Single-residue edits to a nanobody against a Rhizobium DUF922 protease

Target, a DUF922 domain-containing Zn-dependent protease from Rhizobium: MSRTVLALTFALVAASPLGAQEAGGWKPTEKIERYAISGQSELDLYKSIGDKGPMVHGGKVRAIAYTDFKLTWTRRYENDASGGCRIAENTPNVTIIYRVPKPAGRLTPSVKARWDTFEAGIETHERQHGRFIMEMVRRMVAETSGLSAANDPSCKKVRAELTRRLGAAFKEKSGKDAAFDKAEMGDGGTVRRLVMTFVYGDQILR

Starting binder, a nanobody (VHH): DVQLVESGGGLVQPGGSLRLSCAASESVKNLAVVAWYRQGPGEQRELVAVILRLIGPDYADSVKGRFTISRDNAKNMVYLLMSNLRPEDTAVYYCNRYDSSPWGQGTQVTVSS

The site comprised two helical stretches of the target, Leu43 to Asp51 and Val191 to Tyr200, together with Met185 and nearby loops. In the starting design, the binder's CDR2 laid Leu52, Leu54 and Ile55 on a largely hydrophobic surface, while CDR3 met target Leu43, Val199, Tyr200 and Gln203. Residues are numbered sequentially along each chain, not by an antibody scheme.

All structures and binding outcomes here were computed, not measured. Each trial made one edit to the template, the best design up to that point, and was compared with it.

1. Ile55→Trp was predicted to weaken binding greatly. The CDR2 isoleucine had nestled among target Met185, Arg192, Val195 and Met196, with a backbone hydrogen bond to Arg192. The variant could not be placed reliably on the target, possibly because the indole was too large for that space.

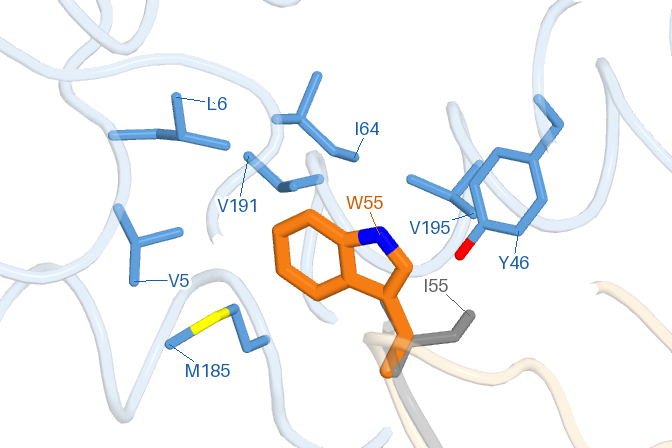
Ile55→Trp, with the old side chain in gray, the new one in orange, and target residues including Tyr46, Met185 and Val195 in blue. Each close-up shows one of several predicted models, with close polar atoms joined by dashes; the text counts only contacts that most of the models share.

2. Leu52→Ile lowered computed binding. This CDR2 leucine had spanned both helical stretches, touching target Tyr46, Met196 and Val199. The variant's binding mode was uncertain, but since the residues are isomers, branching closer to the backbone may have spoiled the fit.

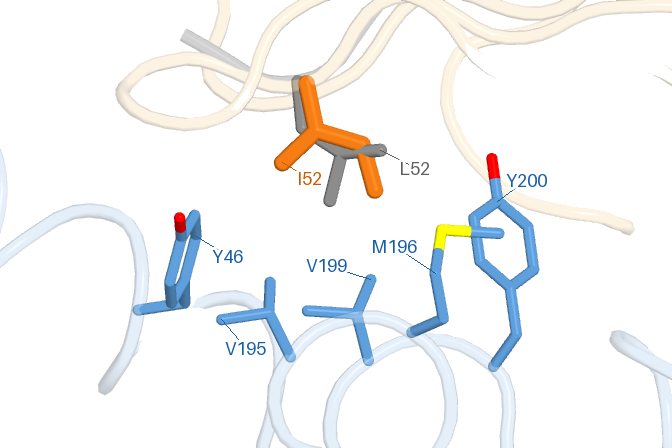
Leu52→Ile beside target Tyr46, Met196 and Val199.

3. Pro57→Ile gave a poorer predicted binder. The proline, also in CDR2, had engaged target Arg192 only through a backbone hydrogen bond. No dependable complex emerged for isoleucine, and the contacts did not explain the loss.

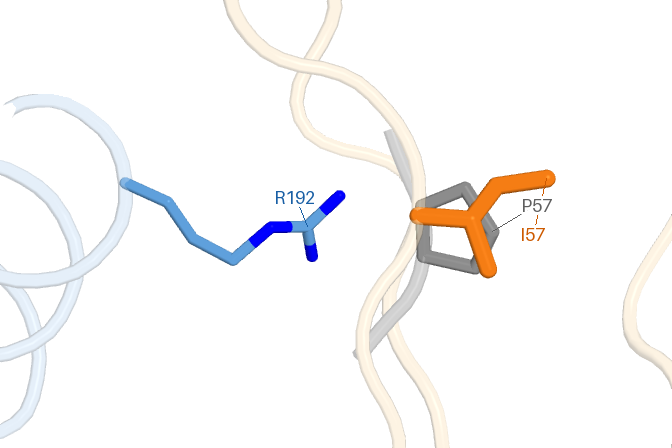
Pro57→Ile beside target Arg192.

4. With Leu52→Phe, computed binding fell steeply. The variant had no well-defined position on the target. A rigid ring probably suited the space between target Tyr46 and Met196 less well than the smaller leucine.

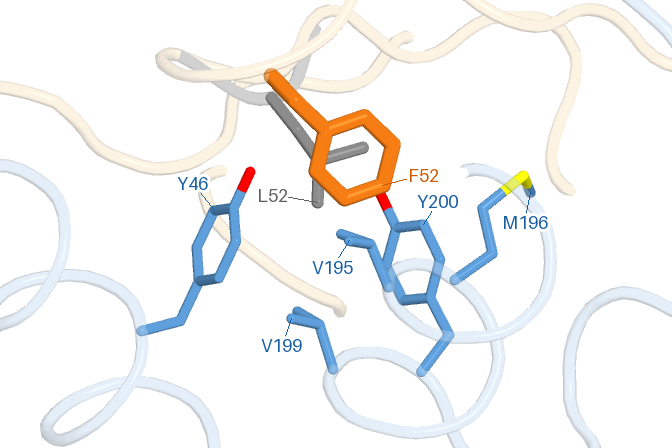
Leu52→Phe among target Tyr46, Met196, Val199 and Tyr200.

5. Ile55→Val was expected to reduce affinity. Valine kept the β-branch but was one carbon smaller, and may have underfilled the space between target Met185 and Val195. The modelled complex was too uncertain to confirm this.

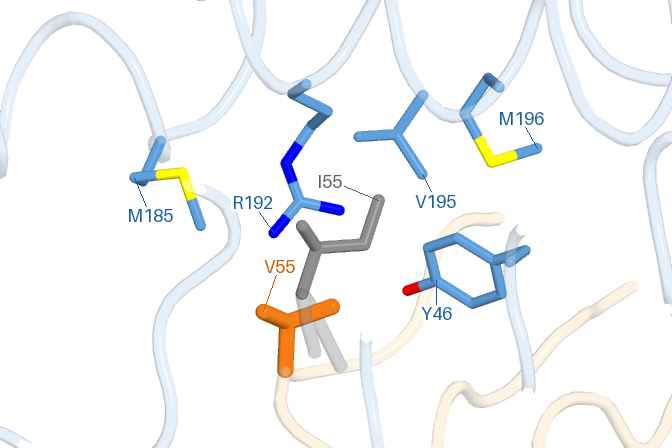
Ile55→Val, superposed on the template's pose, with target Met185, Arg192, Val195 and Met196.

6. Ile55→Leu made a much poorer predicted binder, again without a trustworthy placement. As larger, smaller and isomeric replacements had all fared worse, the target surface around Met185 and Val195 appeared to select isoleucine's particular shape.

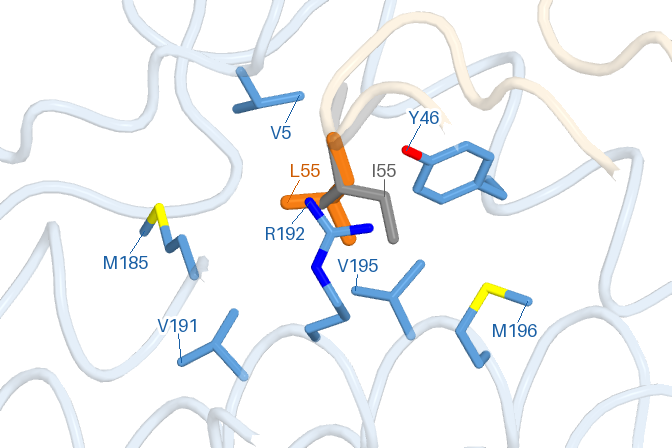
Ile55→Leu among target Met185, Arg192, Val195 and Met196.

7. Tyr98→Phe, in CDR3, was predicted to weaken binding. Tyrosine had rested against target Leu43, Val199 and Tyr200 and hydrogen-bonded to the Val199 backbone. Removal of its hydroxyl was a plausible cause, although the variant's contacts could not be established.

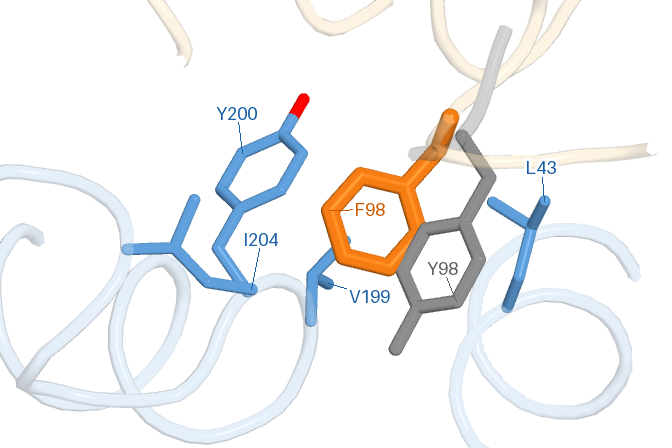
Tyr98→Phe near target Leu43, Val199 and Tyr200.

8. Asp58→Thr raised computed binding, and the variant became the template. The CDR2 aspartate had formed a salt bridge with target Arg192 but lay near the likewise negative Asp187. Threonine hydrogen-bonded to Arg192 and added contact with target Met196. Relief of repulsion while staying in touch with Arg192 probably outweighed the lost salt bridge and losses elsewhere, including those between CDR1 and target Tyr46.

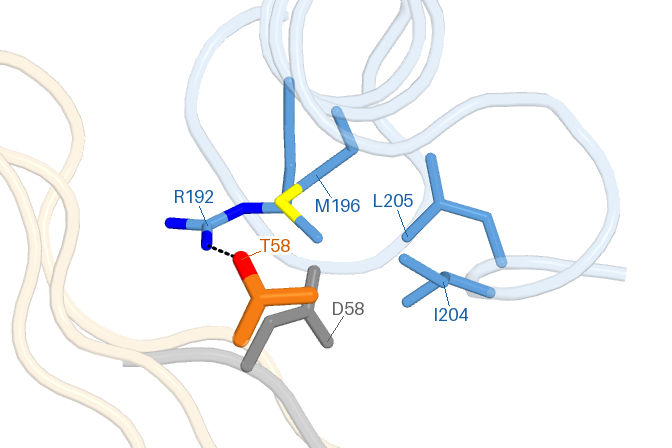
Asp58→Thr with target Arg192, Met196 and Leu205.

9. Pro57→Asn improved the modelled interface and was carried forward. The backbone hydrogen bond to target Arg192 persisted. Binder Leu52 shifted from target Tyr46 to Val195, binder Val33 regained Tyr46, and binder Asp99 recovered a hydrogen bond to target Gln203. Asparagine made no new contact itself, so it may have let CDR2 settle in a way that proline and isoleucine did not.

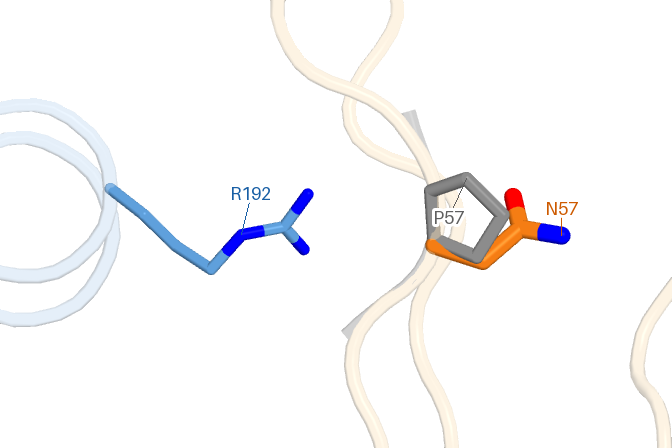
Pro57→Asn beside target Arg192.

10. Arg97→Ile was expected to reduce affinity. The CDR3 arginine had made a backbone hydrogen bond to target Tyr200, which isoleucine only grazed. The bond between binder Asp99 and target Gln203 also disappeared, suggesting that the new side chain had displaced the loop.

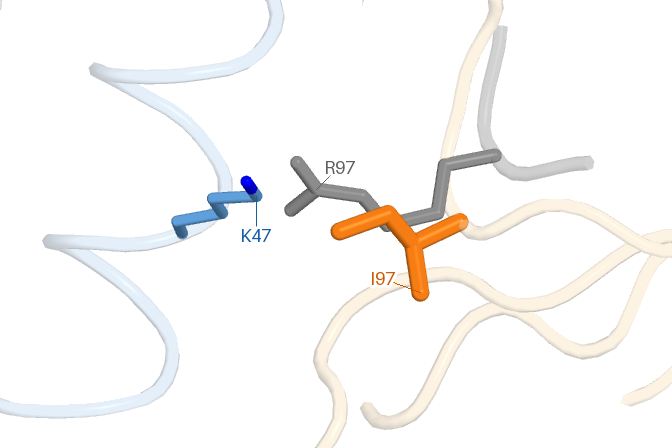
Arg97→Ile near target Lys47.

11. After Thr58→Ala, the modelled interface deteriorated sharply. Alanine still touched target Met196 and Leu205, as threonine had in the template, but no longer reached Arg192. That loss was the likeliest cause, although binder Val33 also left target Tyr200. A new backbone bond between binder Tyr59 and target Arg206 did not compensate.

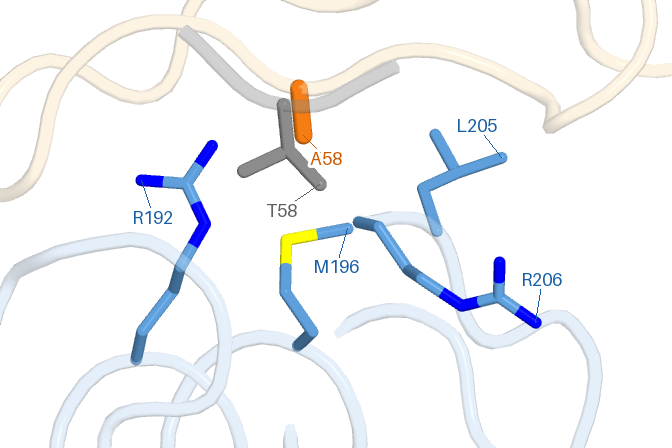
Thr58→Ala with target Arg192, Met196, Leu205 and Arg206.

12. Tyr98→Thr gave a better predicted binder, which became the template. By this stage tyrosine had lost its bond to target Val199, and threonine preserved the remaining contacts with Leu43 and Tyr200. Binder Ala35 now met target Tyr200, binder Arg97 replaced Val33 against target Leu43, and binder Asp99 gained a backbone hydrogen bond to target Gln203. The smaller residue, still neutral and hydroxyl-bearing, perhaps let its neighbours draw closer.

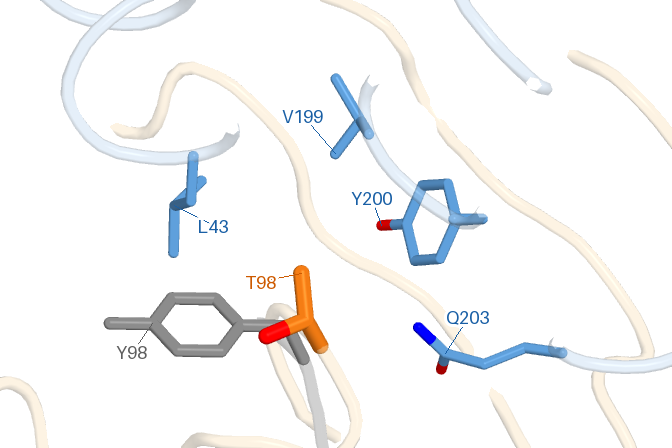
Tyr98→Thr among target Leu43, Val199, Tyr200 and Gln203.

13. Asp99→Glu left computed binding about level and was not adopted. The longer CDR3 side chain stayed against target Gln203, but both hydrogen bonds to it vanished, as did a backbone bond between binder Asp61 and target Arg206. These bonds apparently brought little net benefit.

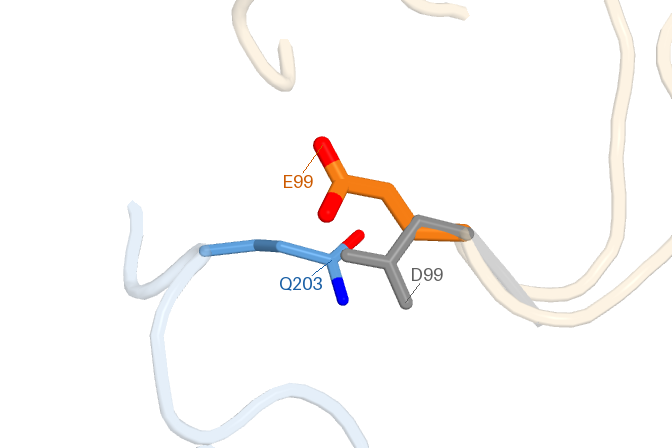
Asp99→Glu beside target Gln203.

14. Asp99→Ser made little difference to expected affinity, and aspartate was retained. Serine kept only a side-chain hydrogen bond to target Gln203, implying that this position did not need a negative charge.

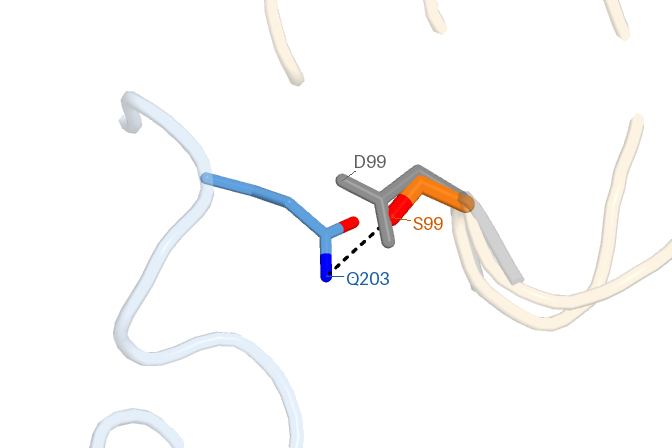
Asp99→Ser beside target Gln203.

15. Ala35→Arg was predicted to weaken binding severely. The alanine, at the end of CDR1, had sat directly against target Tyr200. No reliable arrangement was found with arginine, whose long, charged side chain probably could not be accommodated beside the ring.

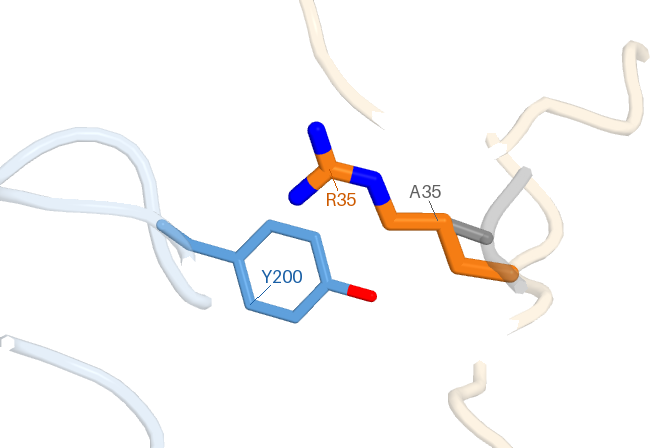
Ala35→Arg beside target Tyr200.

16. Leu52→Phe, repeated on the current template, lowered computed binding. The ring kept leucine's contacts with target Val195 and Met196 and added Tyr46 and Tyr200. However, neighbouring binder Arg53 switched its hydrogen bond from the backbone of target Lys47 to that of Gly50, and approached the target's positive Arg62. The added bulk may have disturbed CDR2 at a cost that extra packing could not repay.

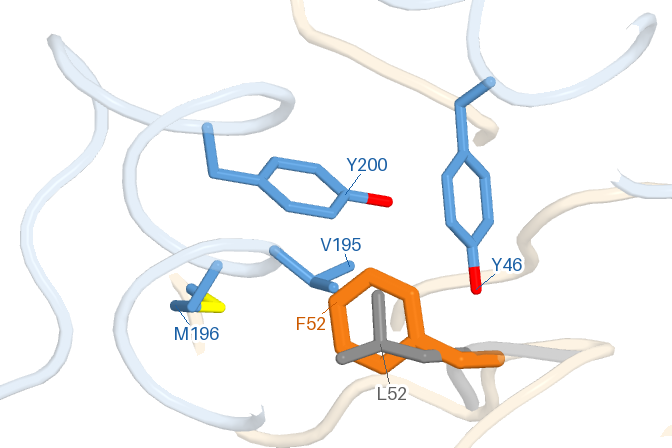
Leu52→Phe among target Tyr46, Val195, Met196 and Tyr200.

17. With Thr58→Ile, predicted binding was essentially unchanged, and threonine stayed. Isoleucine lay against target Arg192 instead of hydrogen-bonding to it, kept Met196 and lost Leu205. Set beside the alanine result, this suggested that reaching Arg192 with a neutral side chain mattered more than the hydrogen bond itself.

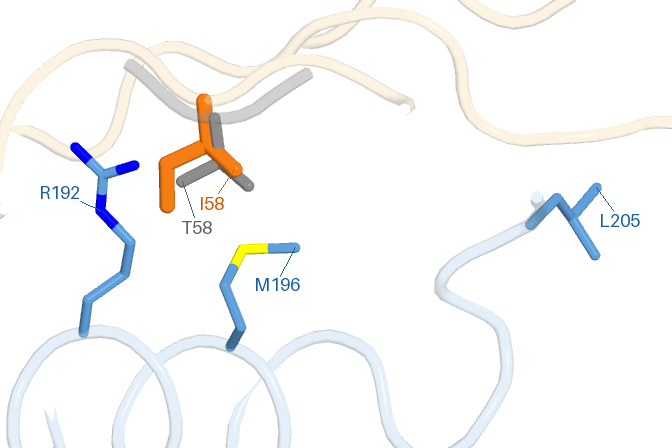
Thr58→Ile with target Arg192, Met196 and Leu205.

18. Thr98→Asp was expected to reduce affinity greatly. Aspartate remained on target Leu43 but parted from Tyr200, as did binder Ala35, and binder Tyr37 lost a hydrogen bond to target Gln203. The cost of stripping water from a carboxylate beside this hydrophobic patch was a likely reason.

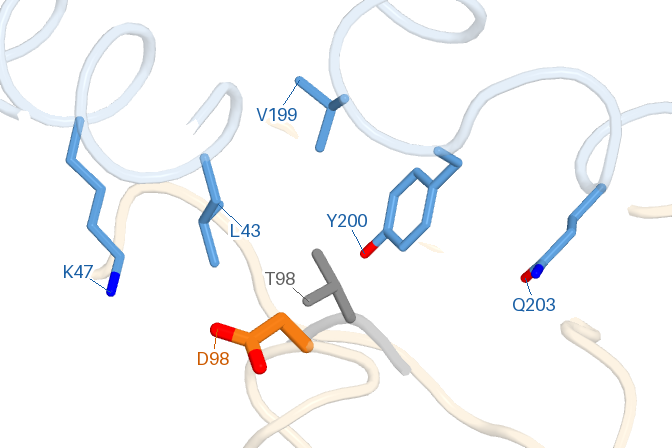
Thr98→Asp among target Leu43, Lys47, Tyr200 and Gln203.

The best design was that of trial 12. It carried Pro57→Asn, Asp58→Thr and Tyr98→Thr and was a far better predicted binder than the start, with a confidently modelled interface.

Final sequence: DVQLVESGGGLVQPGGSLRLSCAASESVKNLAVVAWYRQGPGEQRELVAVILRLIGNTYADSVKGRFTISRDNAKNMVYLLMSNLRPEDTAVYYCNRTDSSPWGQGTQVTVSS

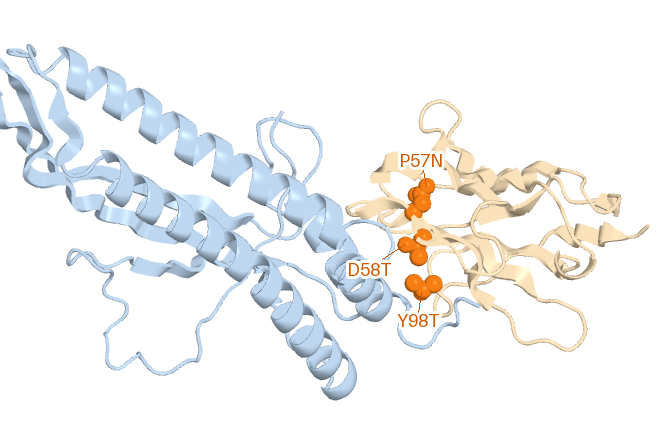
The final complex, with the target in pale blue, the binder in pale orange and the side chains that differ from the start as orange spheres.

For this target, the predictions favored a closely fitted aliphatic CDR2: binder Ile55 against target Met185, Arg192 and Val195, and binder Leu52 against target Val195 and Met196. They preferred asparagine at binder position 57 and, at 58, a neutral side chain able to reach target Arg192, either threonine or isoleucine. Around target Leu43 and Tyr200 they favored small, uncharged binder residues, Ala35 and Thr98, with Arg97 retained. Binder position 99 tolerated aspartate, glutamate or serine.

Other modelled contacts came from residues that were never edited. Binder Leu54 lay on target Tyr46 and Ile49, binder Arg53 and Lys64 formed salt bridges with target Asp51 and Asp187, and the framework ran along the target's tail from Gln203 to Arg206.

The predictions disfavored reshaping binder residues 52 and 55 even conservatively, isoleucine at 57 or 97, alanine or aspartate at 58, phenylalanine at 98, and charged side chains at 35 or 98 facing target Tyr200.